Fitting a Small Binder to a Plant Kinase

How does a small protein grip a surface where oily and charged side chains lie side by side? This site, on a serine/threonine kinase from commelinid plants, is mostly helical and mixes methionines and leucines with arginines and aspartates. A binder has to cover the first kind without stranding the charges of the second.

The target, possibly one domain of the kinase, is: MASEPVARAVAEEVARWGGMRQTGVSLRYMMEFGARPTERNLLLSAQFLHKELPIRIARRALDLDSLPFGLSHKPAVLKVRDWYLDSFRDIRYFPEVSNQDDELAFTQMIKMIRVRHTNVVPTMALGVQQLKKDLGGTKAFPSGINEIHQFLDRFYMSRIGIRMLIDLHPTTVR

The starting binder, an 80-residue design that meets it with two helices, is: SEEKENLKKEREILIKIFEEEVSSIIKFFLVLAADWDEEERKELIEEFKRNIERIEKEEFKDLDFVKELLEEFDDDDDDE

Co-folded model of the target and the binder:
Amino acid sequence: MASEPVARAVAEEVARWGGMRQTGVSLRYMMEFGARPTERNLLLSAQFLHKELPIRIARRALDLDSLPFGLSHKPAVLKVRDWYLDSFRDIRYFPEVSNQDDELAFTQMIKMIRVRHTNVVPTMALGVQQLKKDLGGTKAFPSGINEIHQFLDRFYMSRIGIRMLIDLHPTTVR
Amino acid sequence: SEEKENLKKEREILIKIFEEEVSSIIKFFLVLAADWDEEERKELIEEFKRNIERIEKEEFKDLDFVKELLEEFDDDDDDE
Repeated sequence: MASEPVARAVAEEVARWGGMRQTGVSLRYMMEFGARPTERNLLLSAQFLHKELPIRIARRALDLDSLPFGLSHKPAVLKVRDWYLDSFRDIRYFPEVSNQDDELAFTQMIKMIRVRHTNVVPTMALGVQQLKKDLGGTKAFPSGINEIHQFLDRFYMSRIGIRMLIDLHPTTVR
Repeated sequence: SEEKENLKKEREILIKIFEEEVSSIIKFFLVLAADWDEEERKELIEEFKRNIERIEKEEFKDLDFVKELLEEFDDDDDDE
């Protein structure tokens, strides 16, 4: 785990990147781009993801900090938050992608990030169960469940988006 | 052609992502609302399904210029 000054620096960078505007790209364009896995396209895709993924990942980490009713502090949710922070750090500290060797190393890194996030959904479910246990069931906060649902709906929509960006990234192995 | 076959593979990847993620998230919402009545659970699931249809707009944001440039590759599939 990073020291206190380094942890503060990462948290400040997460706040800054999470405030940046996401770049929209049509799914059709991404499919067509991935269908042509040339060395040039692999490099362009890696350069795009190097800039875009930290923004999206930082936003999710900020979302996890904002979950209501103490959900943000449940052990399972903190574990998921740490996965997002580790992934943000990995991408942000990866050097500029300028050639094929850089692209190959970048691709291996985002594949490792994909694996790190395999269990986000079931781990978040454990977090919600931890909250329900602490509050004595959902009858104690019926309007709160709807609010949590709205936060998590957006969080999961963004998770799907991040996975699409990673999985549609072209590779020579296809 | 090779590009046409690759496009089929890309579409299958996209479909698989939706199927896997939607299934996992629906299971999560069923856990979240396990002590709700059946009608309330159904509405929660249906709201999520409606929201997923907007993923391209919110996460990928349509770039009209890019979309128009690629219209010659248009297939007849509807966005989800």

All structures and binding effects here come from computation, and none is measured in a laboratory. Each step alters the running best, and its changes are kept only if the prediction improves.

What do F29->Y and E59->F do to the binder? F29 rests on the target's H149 and Y156, while E59 forms a salt bridge with its R56. The design is predicted to bind better and becomes the running best. Y29 hydrogen-bonds to the target's D153, plausibly through its added hydroxyl, and F59 grazes M164. The pose also shifts, so credit is hard to assign.

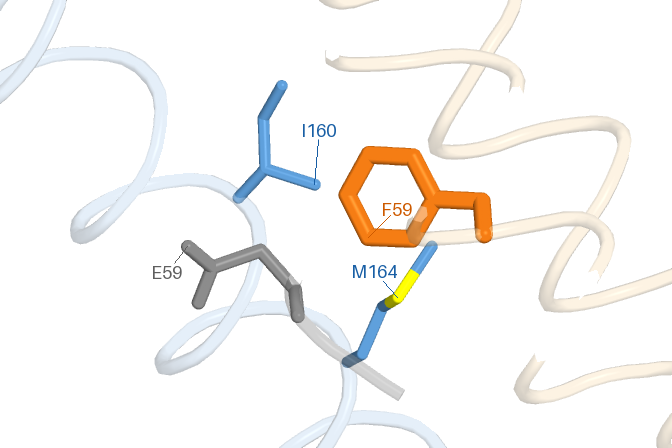
E59->F near target I160 and M164, with the old side chain gray, the new one orange and target residues blue. In every panel, a dashed line is a polar contact in that particular model; the text follows the consensus of the predictions, so the two can differ.

How about reversing charges with E3->K and E10->K? E3 pairs with the target's R36, and E10 lies against M31, G34 and L168. The modelled interaction gets weaker. K10 finds a hydrogen bond to the L168 backbone, but K3 puts a positive charge beside R36, probably turning attraction into repulsion.

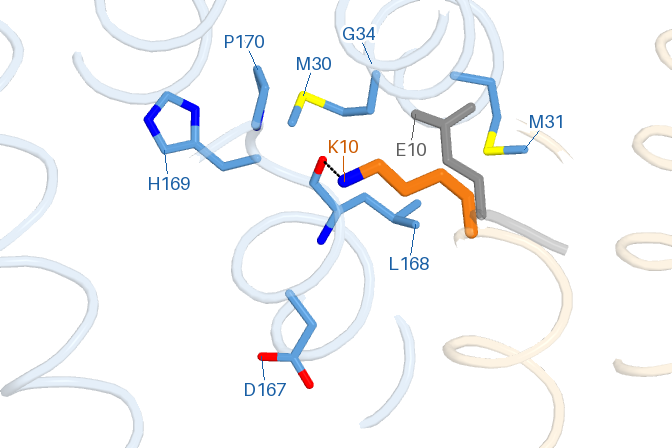
E10->K near target M31, G34 and L168.

What if E10->K comes with N51->E and F65->P? Besides E10's contacts, these involve N51's hydrogen bond to the target's D153 and F65's packing on R28 and E32. Predicted binding is worse. K10 keeps the same neighbours, E51 brings like charge near D153, and P65 hardly reaches R28. Proline, which tends to disrupt helices, is one suspect.

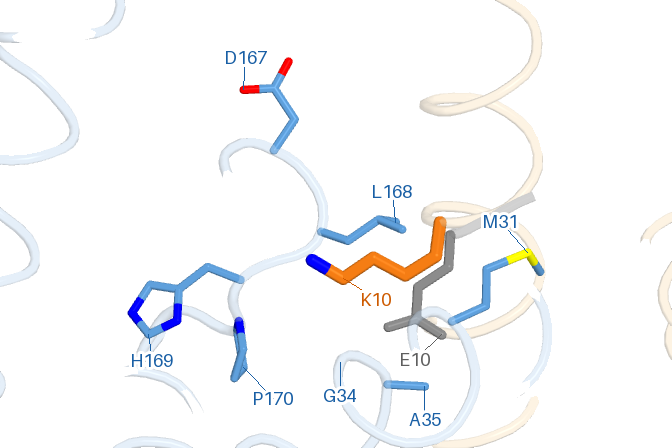
E10->K near target M31, G34 and L168.

Where do L14->F and F65->R lead? L14 nestles among the target's M31, M164 and L168, and F65 covers R28 and E32. The modelled interaction gets much weaker. F14 touches L27 and M164 but leaves M31 and L168, while R65 only brushes L27. The ring may fit poorly, and arginine is an unlikely partner for R28.

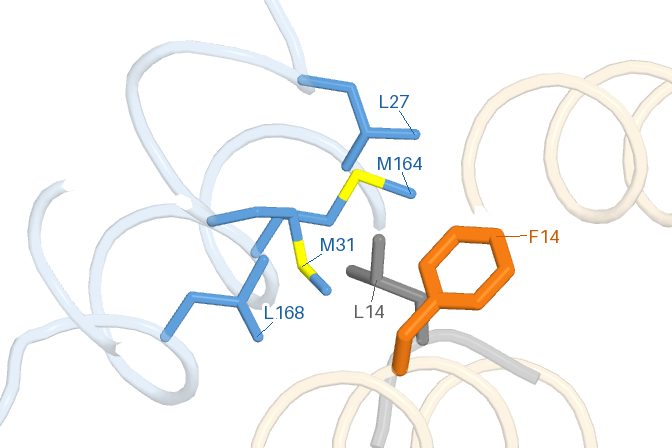
L14->F among target L27, M31, M164 and L168.

What comes of D37->W and R54->L? D37, in the binder's loop, has no lasting target contact, and R54 skims D153 and M157. This design is predicted to bind much worse. W37 reaches the target's I145 and L54 makes no consistent contact, which does not explain so large a loss.

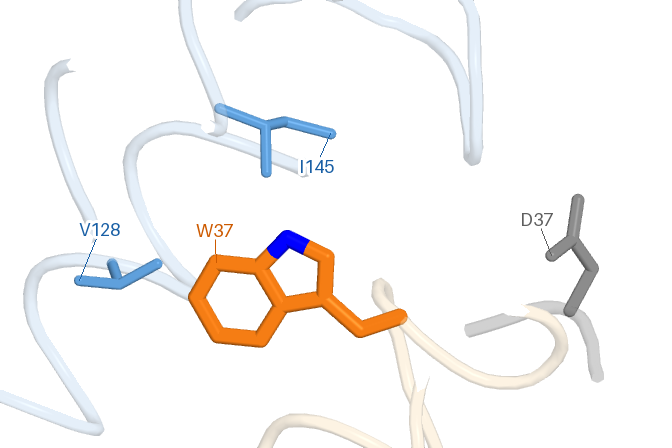
D37->W near target V128 and I145.

Do R11->N and F65->I matter? R11 grazes the target's M31, and F65 sits on R28 and E32. Predicted binding stays about level, so neither is kept. N11 also grazes M31, and I65 lies on L27 and R28, suggesting that another oily side chain can replace the ring.

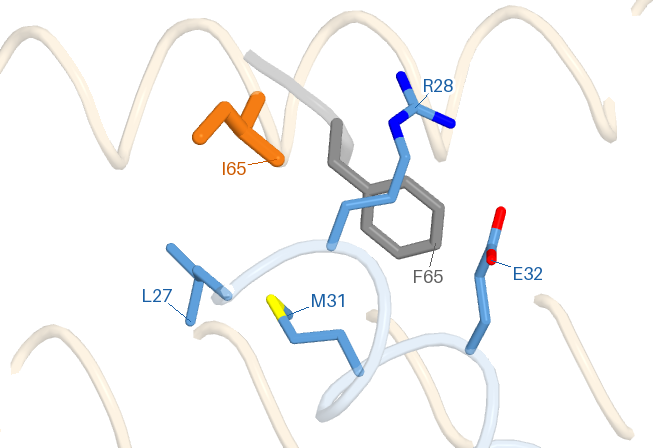
F65->I near target L27, R28 and E32.

How do W36->Y and I55->F fare? W36 leans on the target's T138 and I145, and I55 on M157. The modelled interaction gets stronger, and both join the running best. Y36 keeps those neighbours, adds K132 and hydrogen-bonds to H149, while F55 spans M157 and I160. A well-placed hydroxyl and broader oily coverage could each contribute.

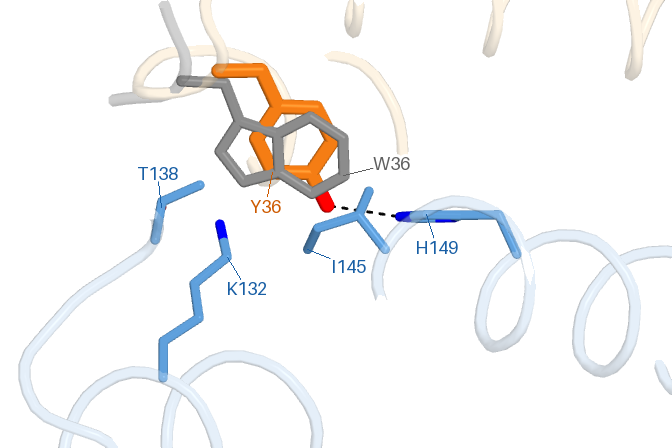
W36->Y among target K132, T138, I145 and H149.

What follows from E10->D and E21->Q? E10 lies on the target's M31, G34 and L168, and E21 forms salt bridges with R159 and R163. The result is predicted to bind worse. D10 gains a salt bridge with R174 but leaves G34. Q21 hydrogen-bonds to R159 and the Y156 backbone, probably a poor substitute for a charge between arginines.

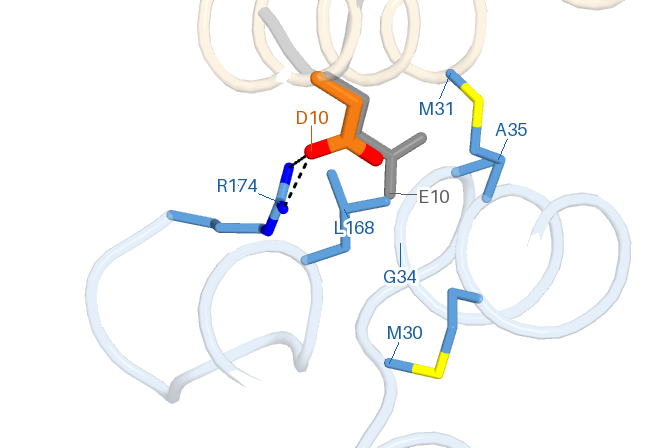
E10->D near target M31, L168 and R174.

What about K4->E and L7->F? K4 has no regular partner, and L7 touches the target's A35. The prediction hardly moves. E4 remains free and F7 settles on M31 and E32, but the binder's L63 and V66 lose M31, so contacts may simply be traded.

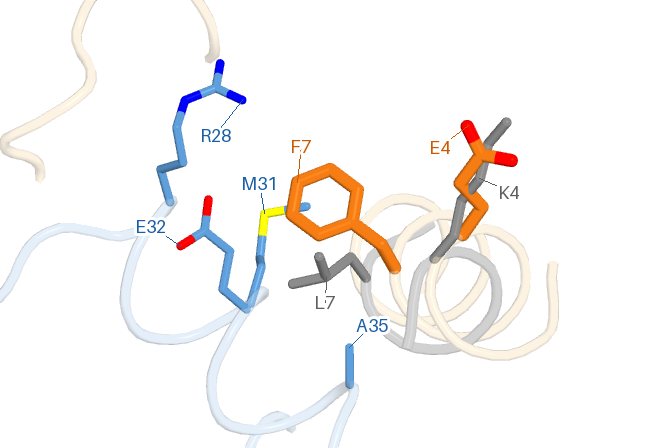
L7->F and K4->E, with target M31, E32 and A35.

How does the binder respond to L44->I and F55->I? L44 rests on the target's H149, and F55 covers M157 and I160. The modelled interaction gets weaker. I44 keeps H149 and adds I145, whereas I55 no longer reaches I160. That hints that the ring's reach matters, though the changes are not separated.

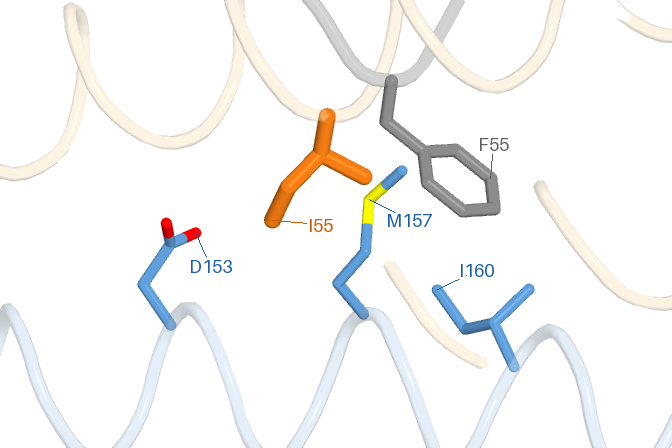
F55->I near target M157 and I160.

What happens with I13->E and F28->S? I13 brushes the target's D167 and L168, and F28 lies across V121, P122 and A125. Predicted binding is essentially unchanged, and the running best stands. E13 sits near the like-charged D167, and S28 only skims V121 and A125. The ring apparently contributes less than its contacts suggest.

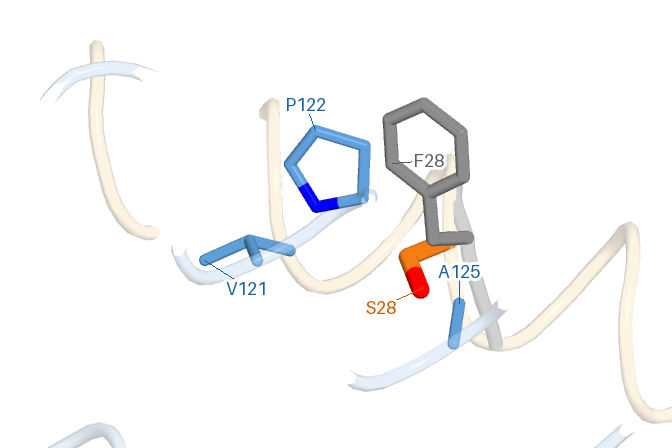
F28->S near target V121, P122 and A125.

And E3->T, L14->V and L44->S together? E3 touches the target's A35 and R36, L14 sits among M31, M164 and L168, and L44 meets H149. The design is predicted to bind much worse. T3 loses contact and S44 scarcely reaches H149. V14 keeps its neighbours and adds L27, but may fill the space less well. Any of these smaller side chains could be responsible.

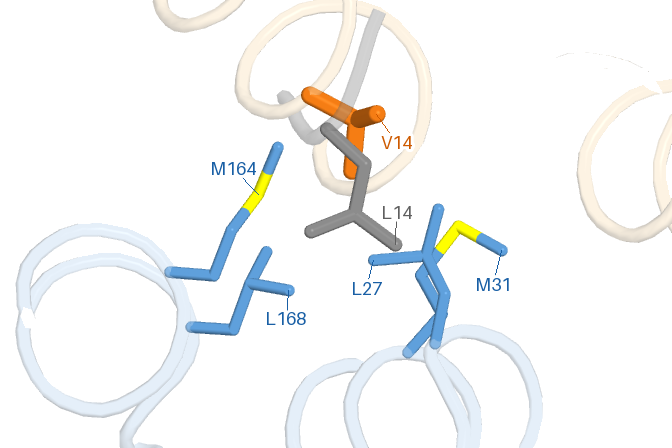
L14->V among target L27, M31, M164 and L168.

What does L7->F do alongside S24->E? L7 touches the target's A35, and S24 grazes V121. The modelled interaction holds about steady. F7 adds M31 and E24 settles against V121, suggesting that extra contact at these positions is worth little.

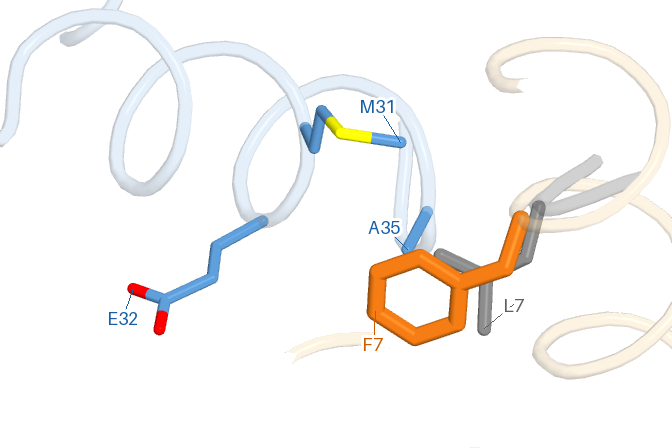
L7->F near target M31, E32 and A35.

What is the effect of E21->R and N51->L? E21 pairs with the target's R159 and R163, and N51 hydrogen-bonds to D153. Predicted binding is much worse, and the complex is too uncertain for its contacts to be read. Repulsion among arginines is a likely cause, and leucine also cannot hydrogen-bond to D153.

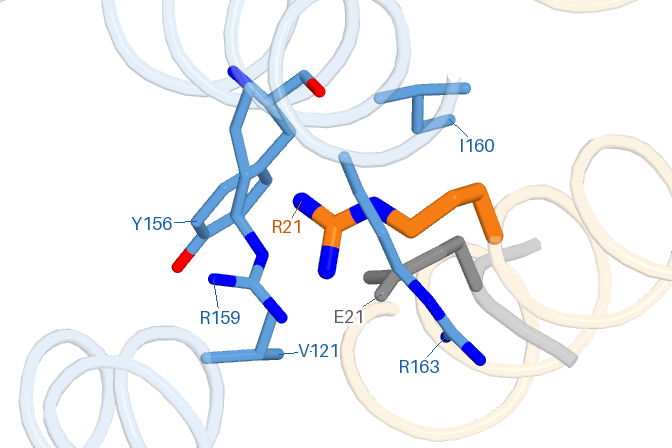
E21->R laid onto the earlier pose, near target R159, I160 and R163.

How does F28->S fare with E43->K and E47->N? F28 covers the target's V121, P122 and A125, E43 has no stable contact, and E47 skims Q150 and D153. The design is predicted to bind better, and all three changes are kept. S28 again makes only light contact, K43 lies against the target's N146, and N47 hydrogen-bonds to it. Since F28->S brought no gain alongside I13->E, the benefit may come from reaching N146 or removing negative charge near D153.

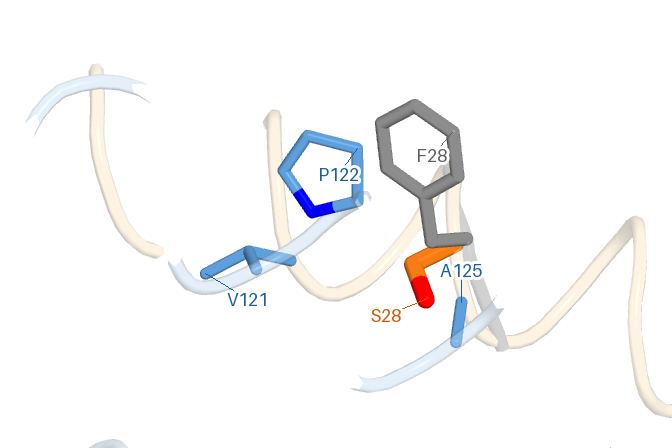
F28->S near target V121, P122 and A125.

What do E21->V, Y29->E and F48->Y bring? E21 pairs with the target's R159 and R163. Y29 lies on H149, L152 and Y156 and hydrogen-bonds to D153, while F48 brushes D153 and M157. The modelled interaction gets much weaker. V21 retains only I160, E29 bonds to H149 but sets its charge near D153, and Y48 grazes H149. Lost salt bridges, lost ring packing and repulsion probably combine.

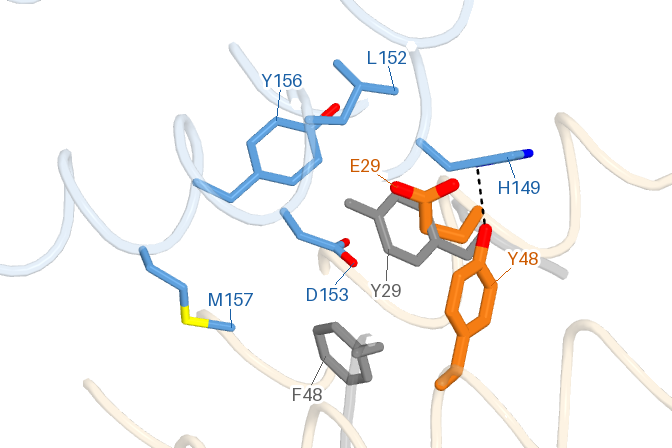
Y29->E and F48->Y near target H149, D153 and Y156.

Do E12->K and N51->E make a difference? E12 has no lasting contact, and N51 hydrogen-bonds to the target's D153. The design is predicted to bind about as well, and the running best stays. K12 remains free, and E51 touches D153 without the hydrogen bond. That bond seems dispensable, which suggests N51->E was not the main trouble when combined with E10->K and F65->P.

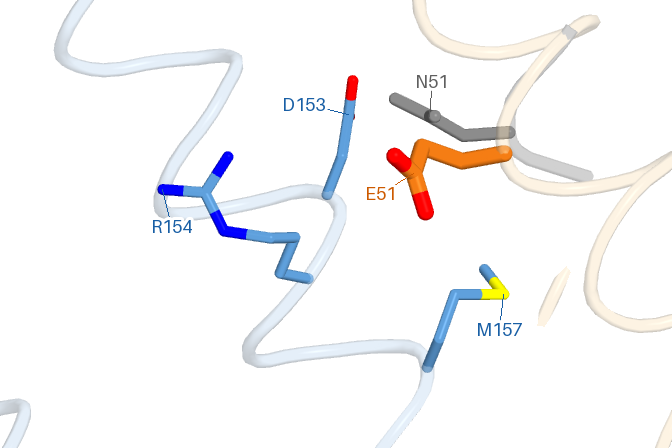
N51->E near target D153, R154 and M157.

The best design overall carries F28->S, F29->Y, W36->Y, E43->K, E47->N, I55->F and E59->F. It is predicted to bind far better than the start, with a confidently modelled interface.

Its sequence is: SEEKENLKKEREILIKIFEEEVSSIIKSYLVLAADYDEEERKKLIENFKRNIERFEKEFFKDLDFVKELLEEFDDDDDDE

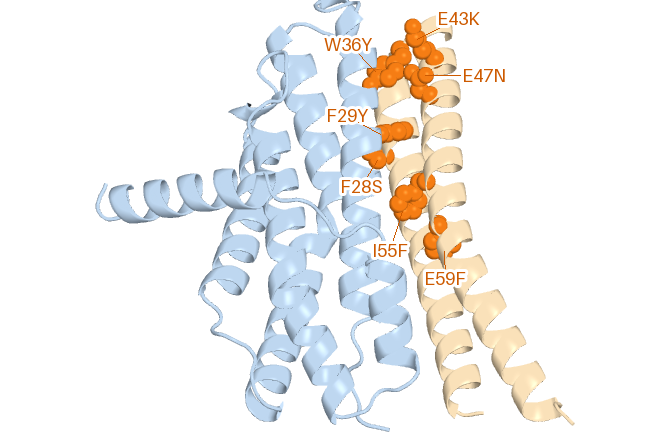
The final complex, with the target pale blue, the binder pale orange and changed side chains as orange spheres.

So what does this target want? Because the changes came in groups, each preference is an inference. The predictions favor oily side chains over its methionines: binder L14 among target M31, M164 and L168, F55 across M157 and I160, and F59 at M164. They favor tyrosines at binder positions 29 and 36, whose rings pack while their hydroxyls can bond to D153 and H149. They also favor glutamate at 21, between the target's R159 and R163, and at 3 and 10, near R36 and M31. Binder L44 suits H149, and K43 and N47 offer polar contact with N146.

Binder positions 7 and 28 appear tolerant, and 65 takes phenylalanine or isoleucine. The predictions argue against positive charge facing the target's arginines, an acid in place of Y29, resizing L14, and proline at 65.